The starting design is a nanobody that rests its three binding loops against a mostly helical surface of its target, a PadR family transcriptional regulator from Chishuiella sp.

Target sequence: MIDSQLYKGSLQPILLKLLQDNGKMYGYEMTQKIKLISNNQLEIKEGALYPALHKLEAQGIIEVEAEKIDGRIRKYYKLTEFGEKESVNRLQSIVNTLEQLQQLLQPQNI

Starting binder: QVQLQESGGGLVQAGGSLRLSCAASGYTAKLYKRGWYRQAPGKEREFVAAIGVSGITNYADSVKGRFTISRDNAKNTVYLQMNSLKPEDTAVYYCAAWWVLSRTPDYWGQGTQVTVSS

Here is the predicted structure of the unmutated complex.
């Protein structure tokens, strides 16, 4: 079970990592990938997903491509050139935190 | 994608010093832990040293006090300063990179030979 307090504020970095690793994706695909990677322990609701994507789009970090598939419009999200570099900056803060926590939680602290 | 290239290997007398370099390419290289492994003929590849994203270092017991790992993020390069070299340090040295929570490296360099003569 994932602690919701530790998860809070991590959705944007998770989405950036997902796009960095997989290229363009549509929203449902993102939620299913996150669910799979987390062994079904993390289910991102549409009410959380799309506001986060909108904020990233407004910041110029991601862009939207609309495609018509079987008569339906599907929105794909991808990192912009700016977003590829900015995602590294935002992910670095998370990675630093994870490393520090790993160090602090090891039994060999002096 | 992270691509790694070692340099600085060679032949050195026991008691001597060598400095290995590992250049990385790719936007994401600074997100990874970096380190060195080595493989002597007929032996399994073994851990030598690692440096984390925040600069935390770890060393194998066999090299503590003799080897120093350092990181220059501006150049995407990691260094291994090897002092007081022994014939037992003879191996192919591999640069490695791995995600902070990975148990094994995600990316490897091609390797550079270090030979310490007695």
């Amino acid at each position: 079970m994932i602690d919701s307090q530790l998860y809070k504020g991590s959705l944007q970095p998770i989405l950036l990592k997902l796009l960095q690793d997989n290229g363009k994706m549509y929203g449902y695909e993102m939620t299913q990938k996150i669910k799979l990677i987390s062994n079904n322990q993390l289910e991102i609701k549409e009410g959380a997903l799309y506001p986060a994507l909108h904020k990233l789009e407004a910041q110029g970090i991601i862009e939207v491509e609309a495609e018509k598939i079987d008569g339906r419009i599907r929105k794909y999200y991808k990192l912009t050139e700016f977003g590829e570099k900015e995602s590294v900056n935002r992910l670095q803060s998370i990675v630093n935190t994870l490393e520090q926590l790993q160090q602090l939680l090891q039994p060999q602290n002096i | 994608q992270v691509q790694l290239q070692e340099s600085g290997g060679g032949l050195v007398q026991a008691g001597g010093s060598l400095r290995l370099s590992c250049a990385a390419s790719g936007y994401t290289a600074k997100l990874y832990k970096r380190g060195w492994y080595r493989q002597a003929p007929g032996k399994e590849r073994e851990f030598v040293a690692a440096i984390g994203v925040s600069g935390i270092t770890n060393y194998a017991d066999s090299v503590k006090g003799r080897f120093t790992i350092s990181r220059d993020n501006a150049k995407n390069t990691v260094y291994l300063q090897m002092n007081s070299l022994k014939p037992e340090d003879t191996a192919v040295y591999y640069c490695a990179a791995w995600w902070v929570l990975s148990r094994t490296p995600d990316y490897w360099g091609q390797g550079t030979q270090v030979t310490v003569s007695s």

Residues are numbered sequentially along each chain, not by an antibody scheme. The binder's CDR1 loop lies against target Q20 and the stretch from E84 to Q92. CDR2 hydrogen-bonds to target E99, and CDR3 reaches target K17, V95, L98 and E99. All structures and binding effects here are computed rather than measured, and may be mistaken. Each step mutates the reference, meaning the best design so far.

Problem: Binder V53 touches target V95, and its backbone hydrogen-bonds to E99. Does the variant with V to T at position 53 lose affinity?

Solution: Yes, much predicted affinity is lost, and no reliable pose emerges. A hydroxyl probably suits the nonpolar target V95 poorly.

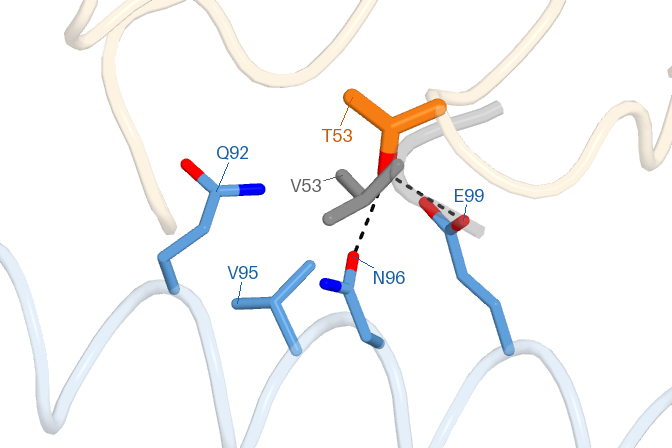
V to T at position 53 near target V95 and E99, with the old side chain gray, the new one orange and target residues blue. Throughout, dashed lines are the polar contacts of just the one model drawn; the text goes by what most predictions agree on, which may be fewer bonds.

Problem: Binder Y27 lies against target E84, K85 and V88. Will the target be bound less tightly after Y to Q at position 27?

Solution: Yes, far less tightly, the prediction says. The binder's placement becomes uncertain, perhaps because glutamine cannot replace the ring's broad surface.

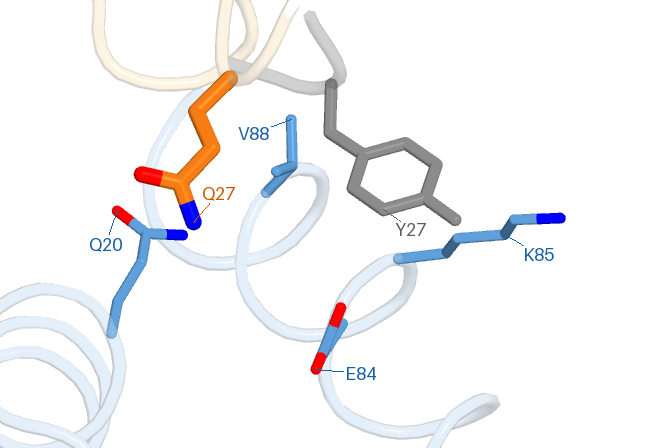
Y to Q at position 27, with target E84, K85 and V88.

Problem: Binder L31 nestles among target V88, L91 and Q92. How does L to I at position 31 compare with the reference?

Solution: It is predicted to underperform badly, with no dependable pose. Branching nearer the backbone may spoil the fit to this largely hydrophobic patch.

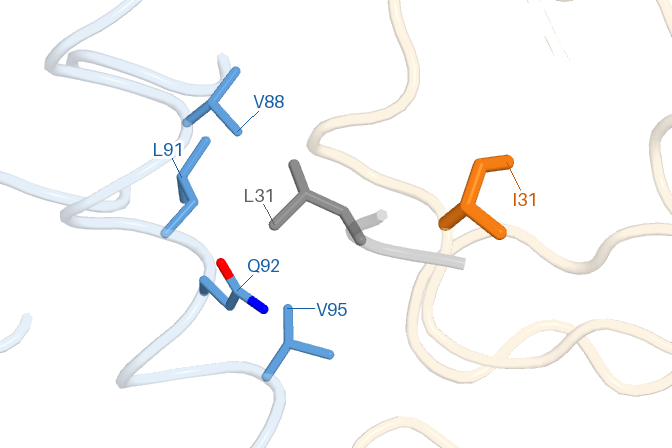
L to I at position 31, with target V88, L91 and Q92.

Problem: What's the verdict on Y to S at position 27, replacing the ring that meets target E84, K85 and V88?

Solution: Unfavorable, with much weaker predicted binding and no settled pose. Serine is probably too small to cover that part of the helix.

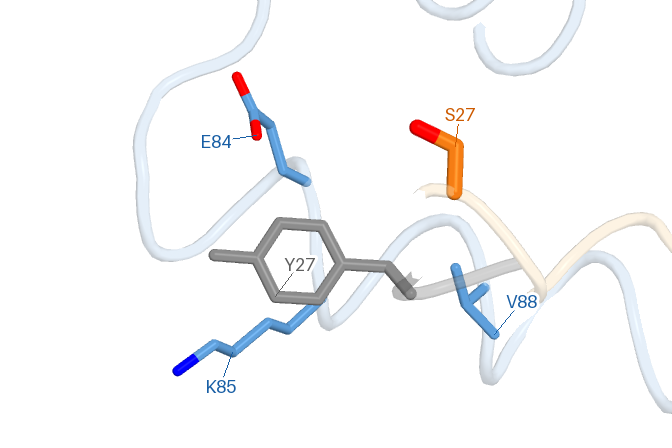
Y to S at position 27, with target E84, K85 and V88.

Problem: Binder L31 contacts target V88, L91 and Q92, binder W99 meets target K17 and V95, and binder L101 grazes target Q102. Do L to M at position 31, W to L at position 99 and L to N at position 101 strengthen binding?

Solution: No, predicted binding gets far weaker and the pose is uncertain. Lost hydrophobic packing is plausible, but no single mutation can be blamed.

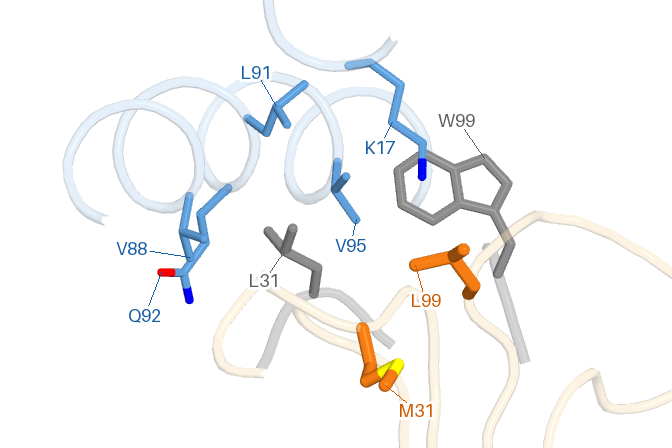
L to M at position 31 and W to L at position 99, with target K17, V88, L91 and V95.

Problem: Binder Y32 has no consistent target contact. Does Y to E at position 32 cost affinity?

Solution: Yes, predicted affinity falls, and the placement is unreliable. Direct contacts do not explain the loss.

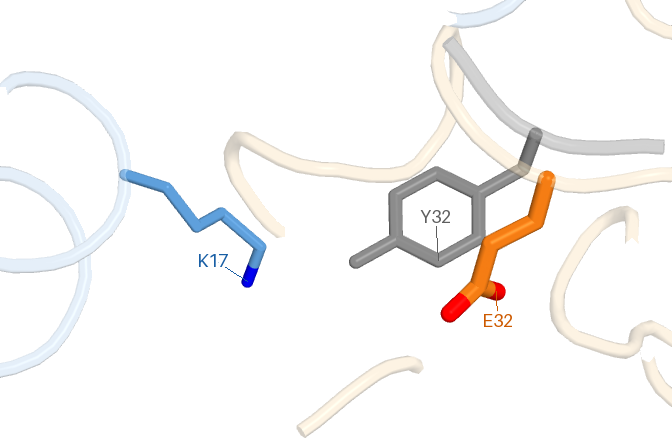
Y to E at position 32, with target K17.

Problem: Binder L31 meets target V88, L91 and Q92, while target E99 is brushed by binder G52 and hydrogen-bonded by binder S54. Will binding loosen after L to W at position 31, G to F at position 52 and S to K at position 54?

Solution: Yes, it is expected to loosen greatly, with no clear pose. The larger side chains may crowd the interface, though their effects cannot be separated.

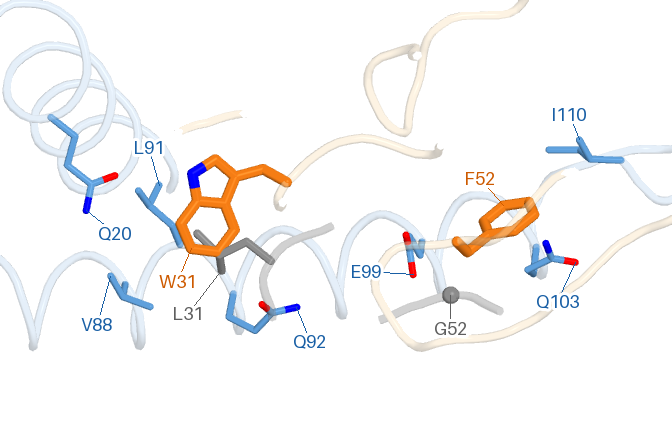
L to W at position 31 and G to F at position 52, with target V88, L91, Q92 and E99.

Problem: Binder S54 hydrogen-bonds to target E99 through both backbone and side chain. How does S to T at position 54 compare with the reference?

Solution: It is predicted to outperform the reference, and replaces it. Threonine keeps those bonds, adds one to target Q100, and packs against N96, E99 and Q100. Binder V53 also gains packing with target N96 and E99. The extra methyl probably gives the loop a snugger fit.

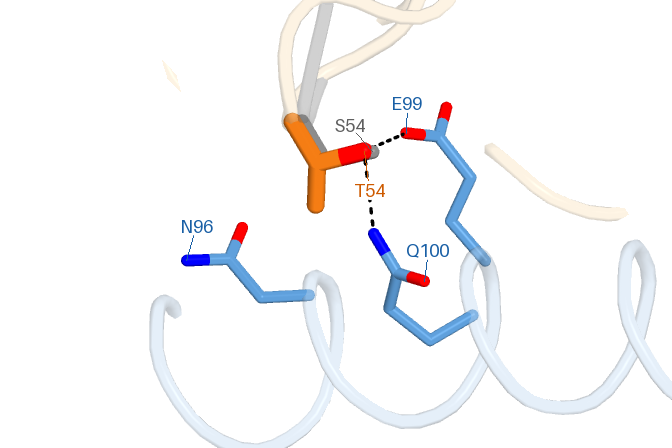
S to T at position 54, with target N96, E99 and Q100.

Problem: Binder G52 only brushes target E99. What's the verdict on G to H at position 52?

Solution: Unfavorable, with far weaker computed binding and no trustworthy pose. There may be no room for a ring here.

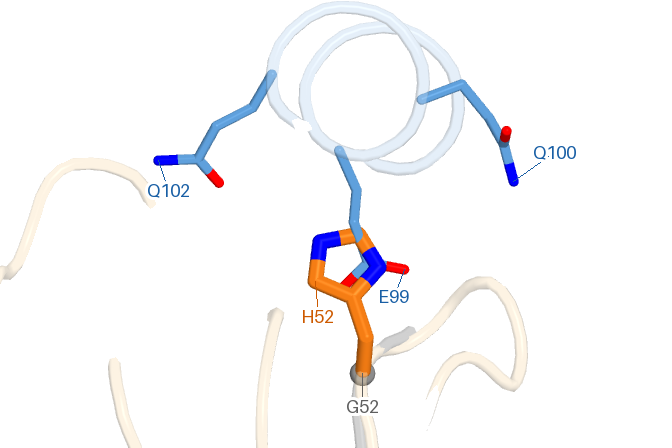
G to H at position 52, with target E99, Q100 and Q102.

Problem: Binder V53 touches target V95, N96 and E99. Does V to F at position 53 strengthen binding?

Solution: No, predicted binding stays about the same, so valine remains. The ring meets target Q92, V95 and N96 and the backbone bond to E99 survives, but binder T54 loses packing against target Q100. Nonpolar character seems to matter more than size here.

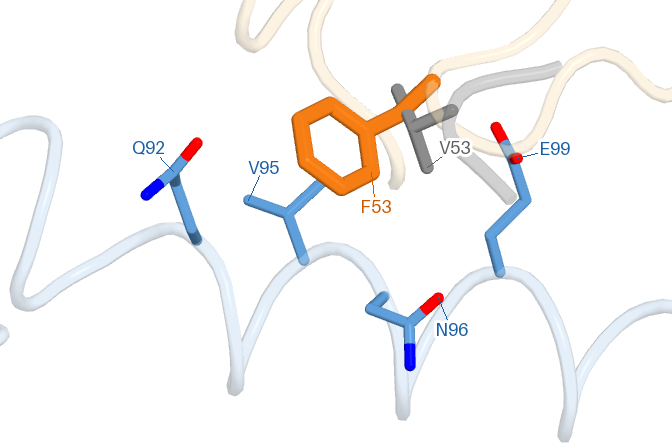
V to F at position 53, with target Q92, V95, N96 and E99.

Problem: Binder T28 skims target Q20 and V88. Does the variant with T to N at position 28 lose affinity?

Solution: No, it gains predicted affinity and becomes the reference. Asparagine packs against target Q20 and hydrogen-bonds to it, a pairing of amides that probably explains the gain. Binder Y27 also picks up target Q20 while leaving K85.

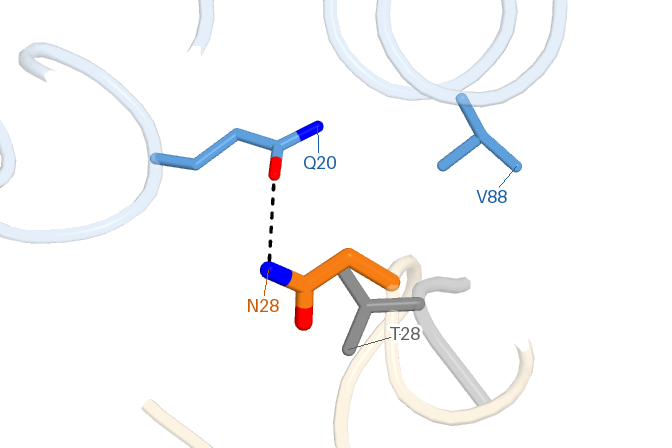
T to N at position 28, with target Q20 and V88.

Problem: Binder K33 grazes target E99 and Q102, binder T54 hydrogen-bonds to target E99 and Q100, and binder V100 touches target V95, L98 and E99. Will the target be bound less tightly after K to P at position 33, T to S at position 54 and V to L at position 100?

Solution: Yes, far less tightly in the prediction. Proline only brushes target E99, serine gives up N96 and Q100, and leucine loses E99. Sparser contact along this helix may be the shared cause.

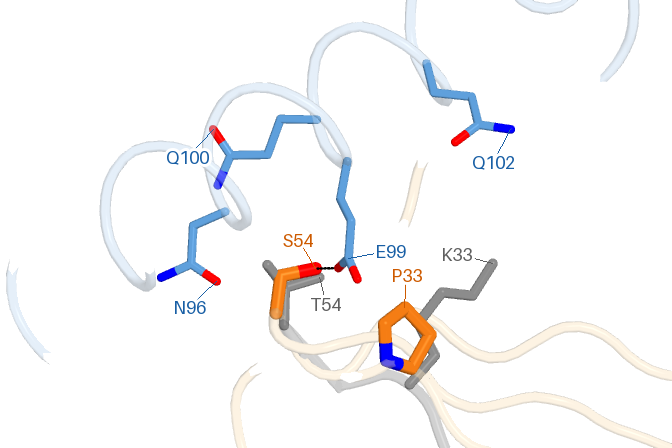
T to S at position 54 and K to P at position 33, with target N96, E99, Q100 and Q102.

Problem: Binder K33 skims target E99 and Q102, binder T54 engages target N96, E99 and Q100, and binder I56 touches target E99 and Q103. How do K to F at position 33, T to I at position 54 and I to F at position 56 compare with the reference?

Solution: Together they are predicted to outperform it, and all are carried forward. Binder F33 rests on target E99. Binder I54 loses the side-chain hydrogen bonds but packs against target N96, E99 and Q100. Binder F56 covers target E99, Q100 and Q103 and adds a backbone bond to E99. Broader packing over the carbon stems of these polar residues may explain the joint gain.

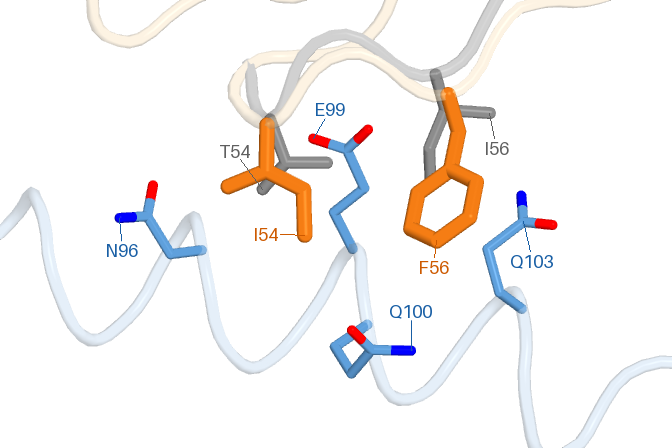
T to I at position 54 and I to F at position 56, with target N96, E99, Q100 and Q103.

Problem: Binder N28 hydrogen-bonds to target Q20. What's the verdict on N to F at position 28?

Solution: Unfavorable, with weaker predicted binding. The ring reaches target Q20, L79, E84, S87 and V88, but the hydrogen bond goes, and binder Y27 loses target Q20 and V88. The new packing apparently cannot repay those losses.

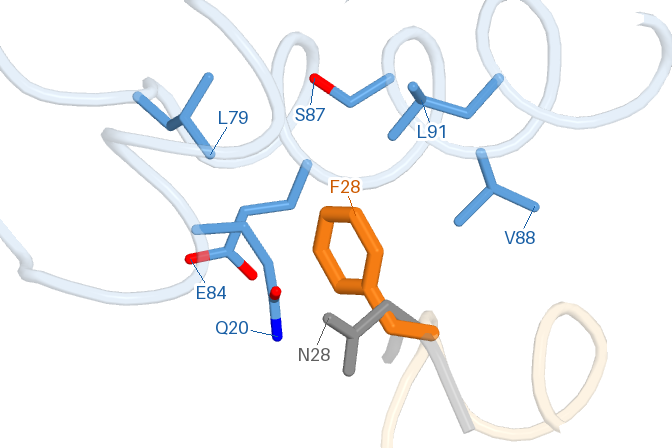
N to F at position 28, with target Q20, L79, E84, S87 and V88.

Problem: Binder G55 lightly touches target E99. Does G to P at position 55 strengthen binding?

Solution: No, predicted binding gets far weaker. Proline makes no lasting target contact, and its rigid backbone may distort the CDR2 turn.

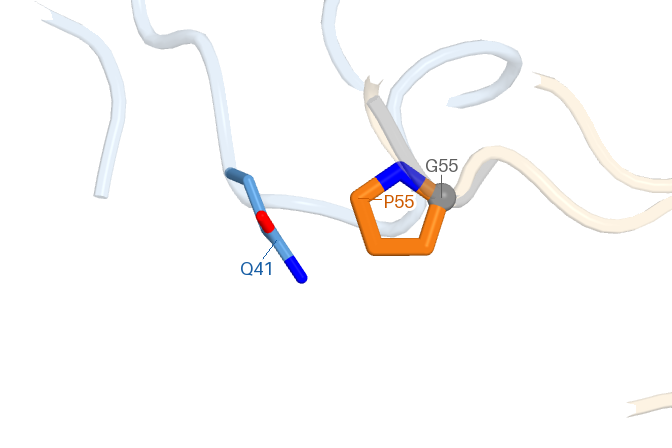
G to P at position 55, with target Q41.

Problem: Binder F33 rests on target E99. Does F to T at position 33 cost affinity?

Solution: No, predicted affinity is roughly preserved, and the reference stands. Threonine only grazes target E99, and the backbone bonds from binder F56 and V100 disappear. New packing by binder V53 and L101 may compensate.

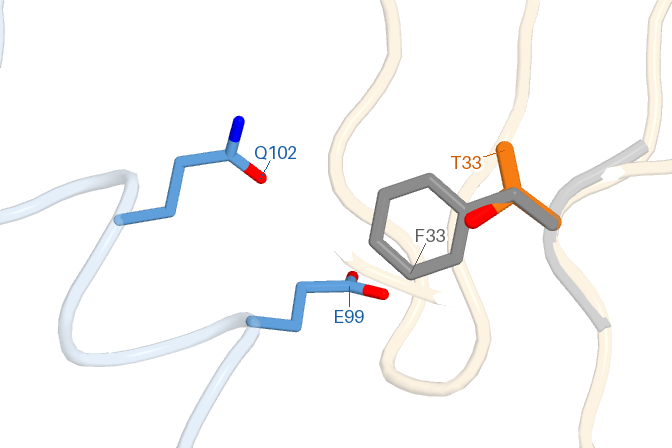
F to T at position 33, with target E99 and Q102.

Problem: Binder K30 touches target V88, binder I54 meets target N96, E99 and Q100, and binder V100 contacts target V95, L98 and Q102. Will binding loosen after K to F at position 30, I to T at position 54 and V to I at position 100?

Solution: Yes, it is expected to loosen greatly. Phenylalanine keeps target V88 and threonine regains its hydrogen bonds, but binder I100 trades target V95 and the backbone bond to Q102 for E99. Binder F56 also loses its backbone bond. A displaced CDR3 may contribute, though no mutation is tested alone.

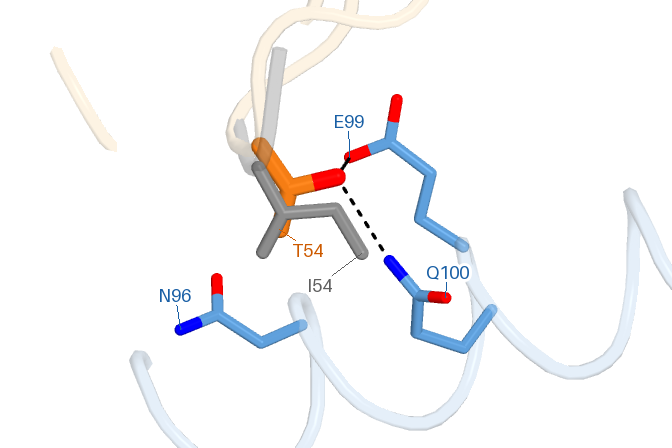
I to T at position 54, with target N96, E99 and Q100.

Problem: Binder F33 lies against target E99. How does F to Y at position 33 compare with the reference?

Solution: It is predicted to roughly match the reference, which stays. Tyrosine keeps target E99 and hydrogen-bonds to Q102, while binder V100 loses its own bond to that residue, probably an even exchange.

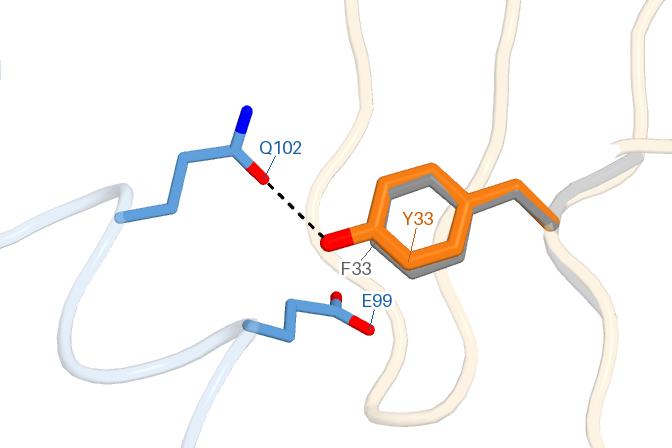
F to Y at position 33, with target E99 and Q102.

Problem: What's the verdict on F to L at position 33, replacing the ring beside target E99?

Solution: Neutral. Predicted binding is essentially unchanged, and phenylalanine stays. Leucine scarcely reaches target E99 and binder F56 loses its backbone bond, suggesting that neither contact is essential.

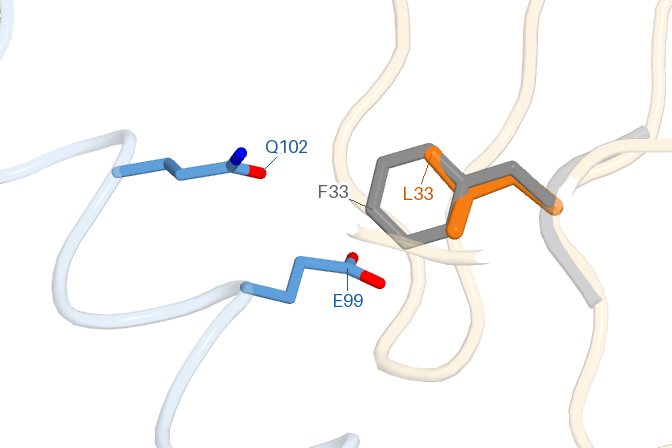
F to L at position 33, with target E99 and Q102.

The best design overall comes from step 13 and carries N28, F33, I54 and F56 in place of the starting T28, K33, S54 and I56. It is predicted to bind far better than the start, with moderate confidence in the modelled interface.

Final binder: QVQLQESGGGLVQAGGSLRLSCAASGYNAKLYFRGWYRQAPGKEREFVAAIGVIGFTNYADSVKGRFTISRDNAKNTVYLQMNSLKPEDTAVYYCAAWWVLSRTPDYWGQGTQVTVSS

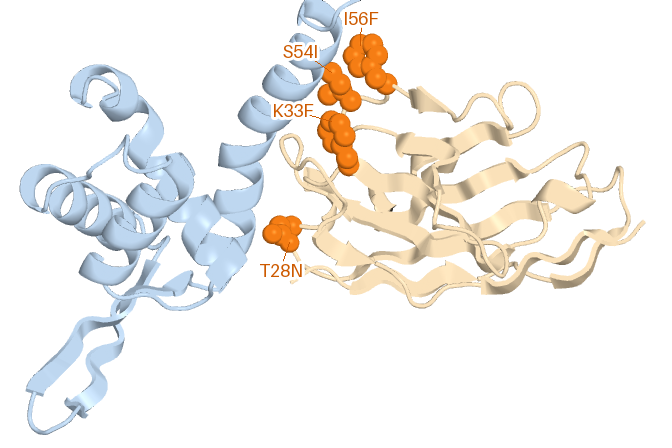
The final complex, with the target pale blue, the binder pale orange and side chains that differ from the start as orange spheres.

The predictions favor a binder that packs closely along the target helix from E84 to Q103. In CDR1, they favor an aromatic ring at position 27, leucine at 31 against target V88 and L91, and a small amide at 28 to hydrogen-bond with target Q20. In CDR2, they favor backbone bonds to target E99, a nonpolar residue at 53, and more packing surface than serine offers at 54. Binder I54 and F56 fit this picture, though they arrive together with F33. In CDR3, binder W99 and V100 cover target K17, V95 and L98, and are replaced only in combinations, all of which fare poorly.

Binder position 33 is tolerant, with F, T, Y and L predicted to do about equally well. The predictions disfavor glutamine or serine at 27, a bulky ring at 28, even the modest change to isoleucine at 31, glutamate at 32 and a hydroxyl at 53. They also favor keeping the binder's glycines at 52 and 55, where a ring or a rigid backbone probably disturbs the loop that holds target E99.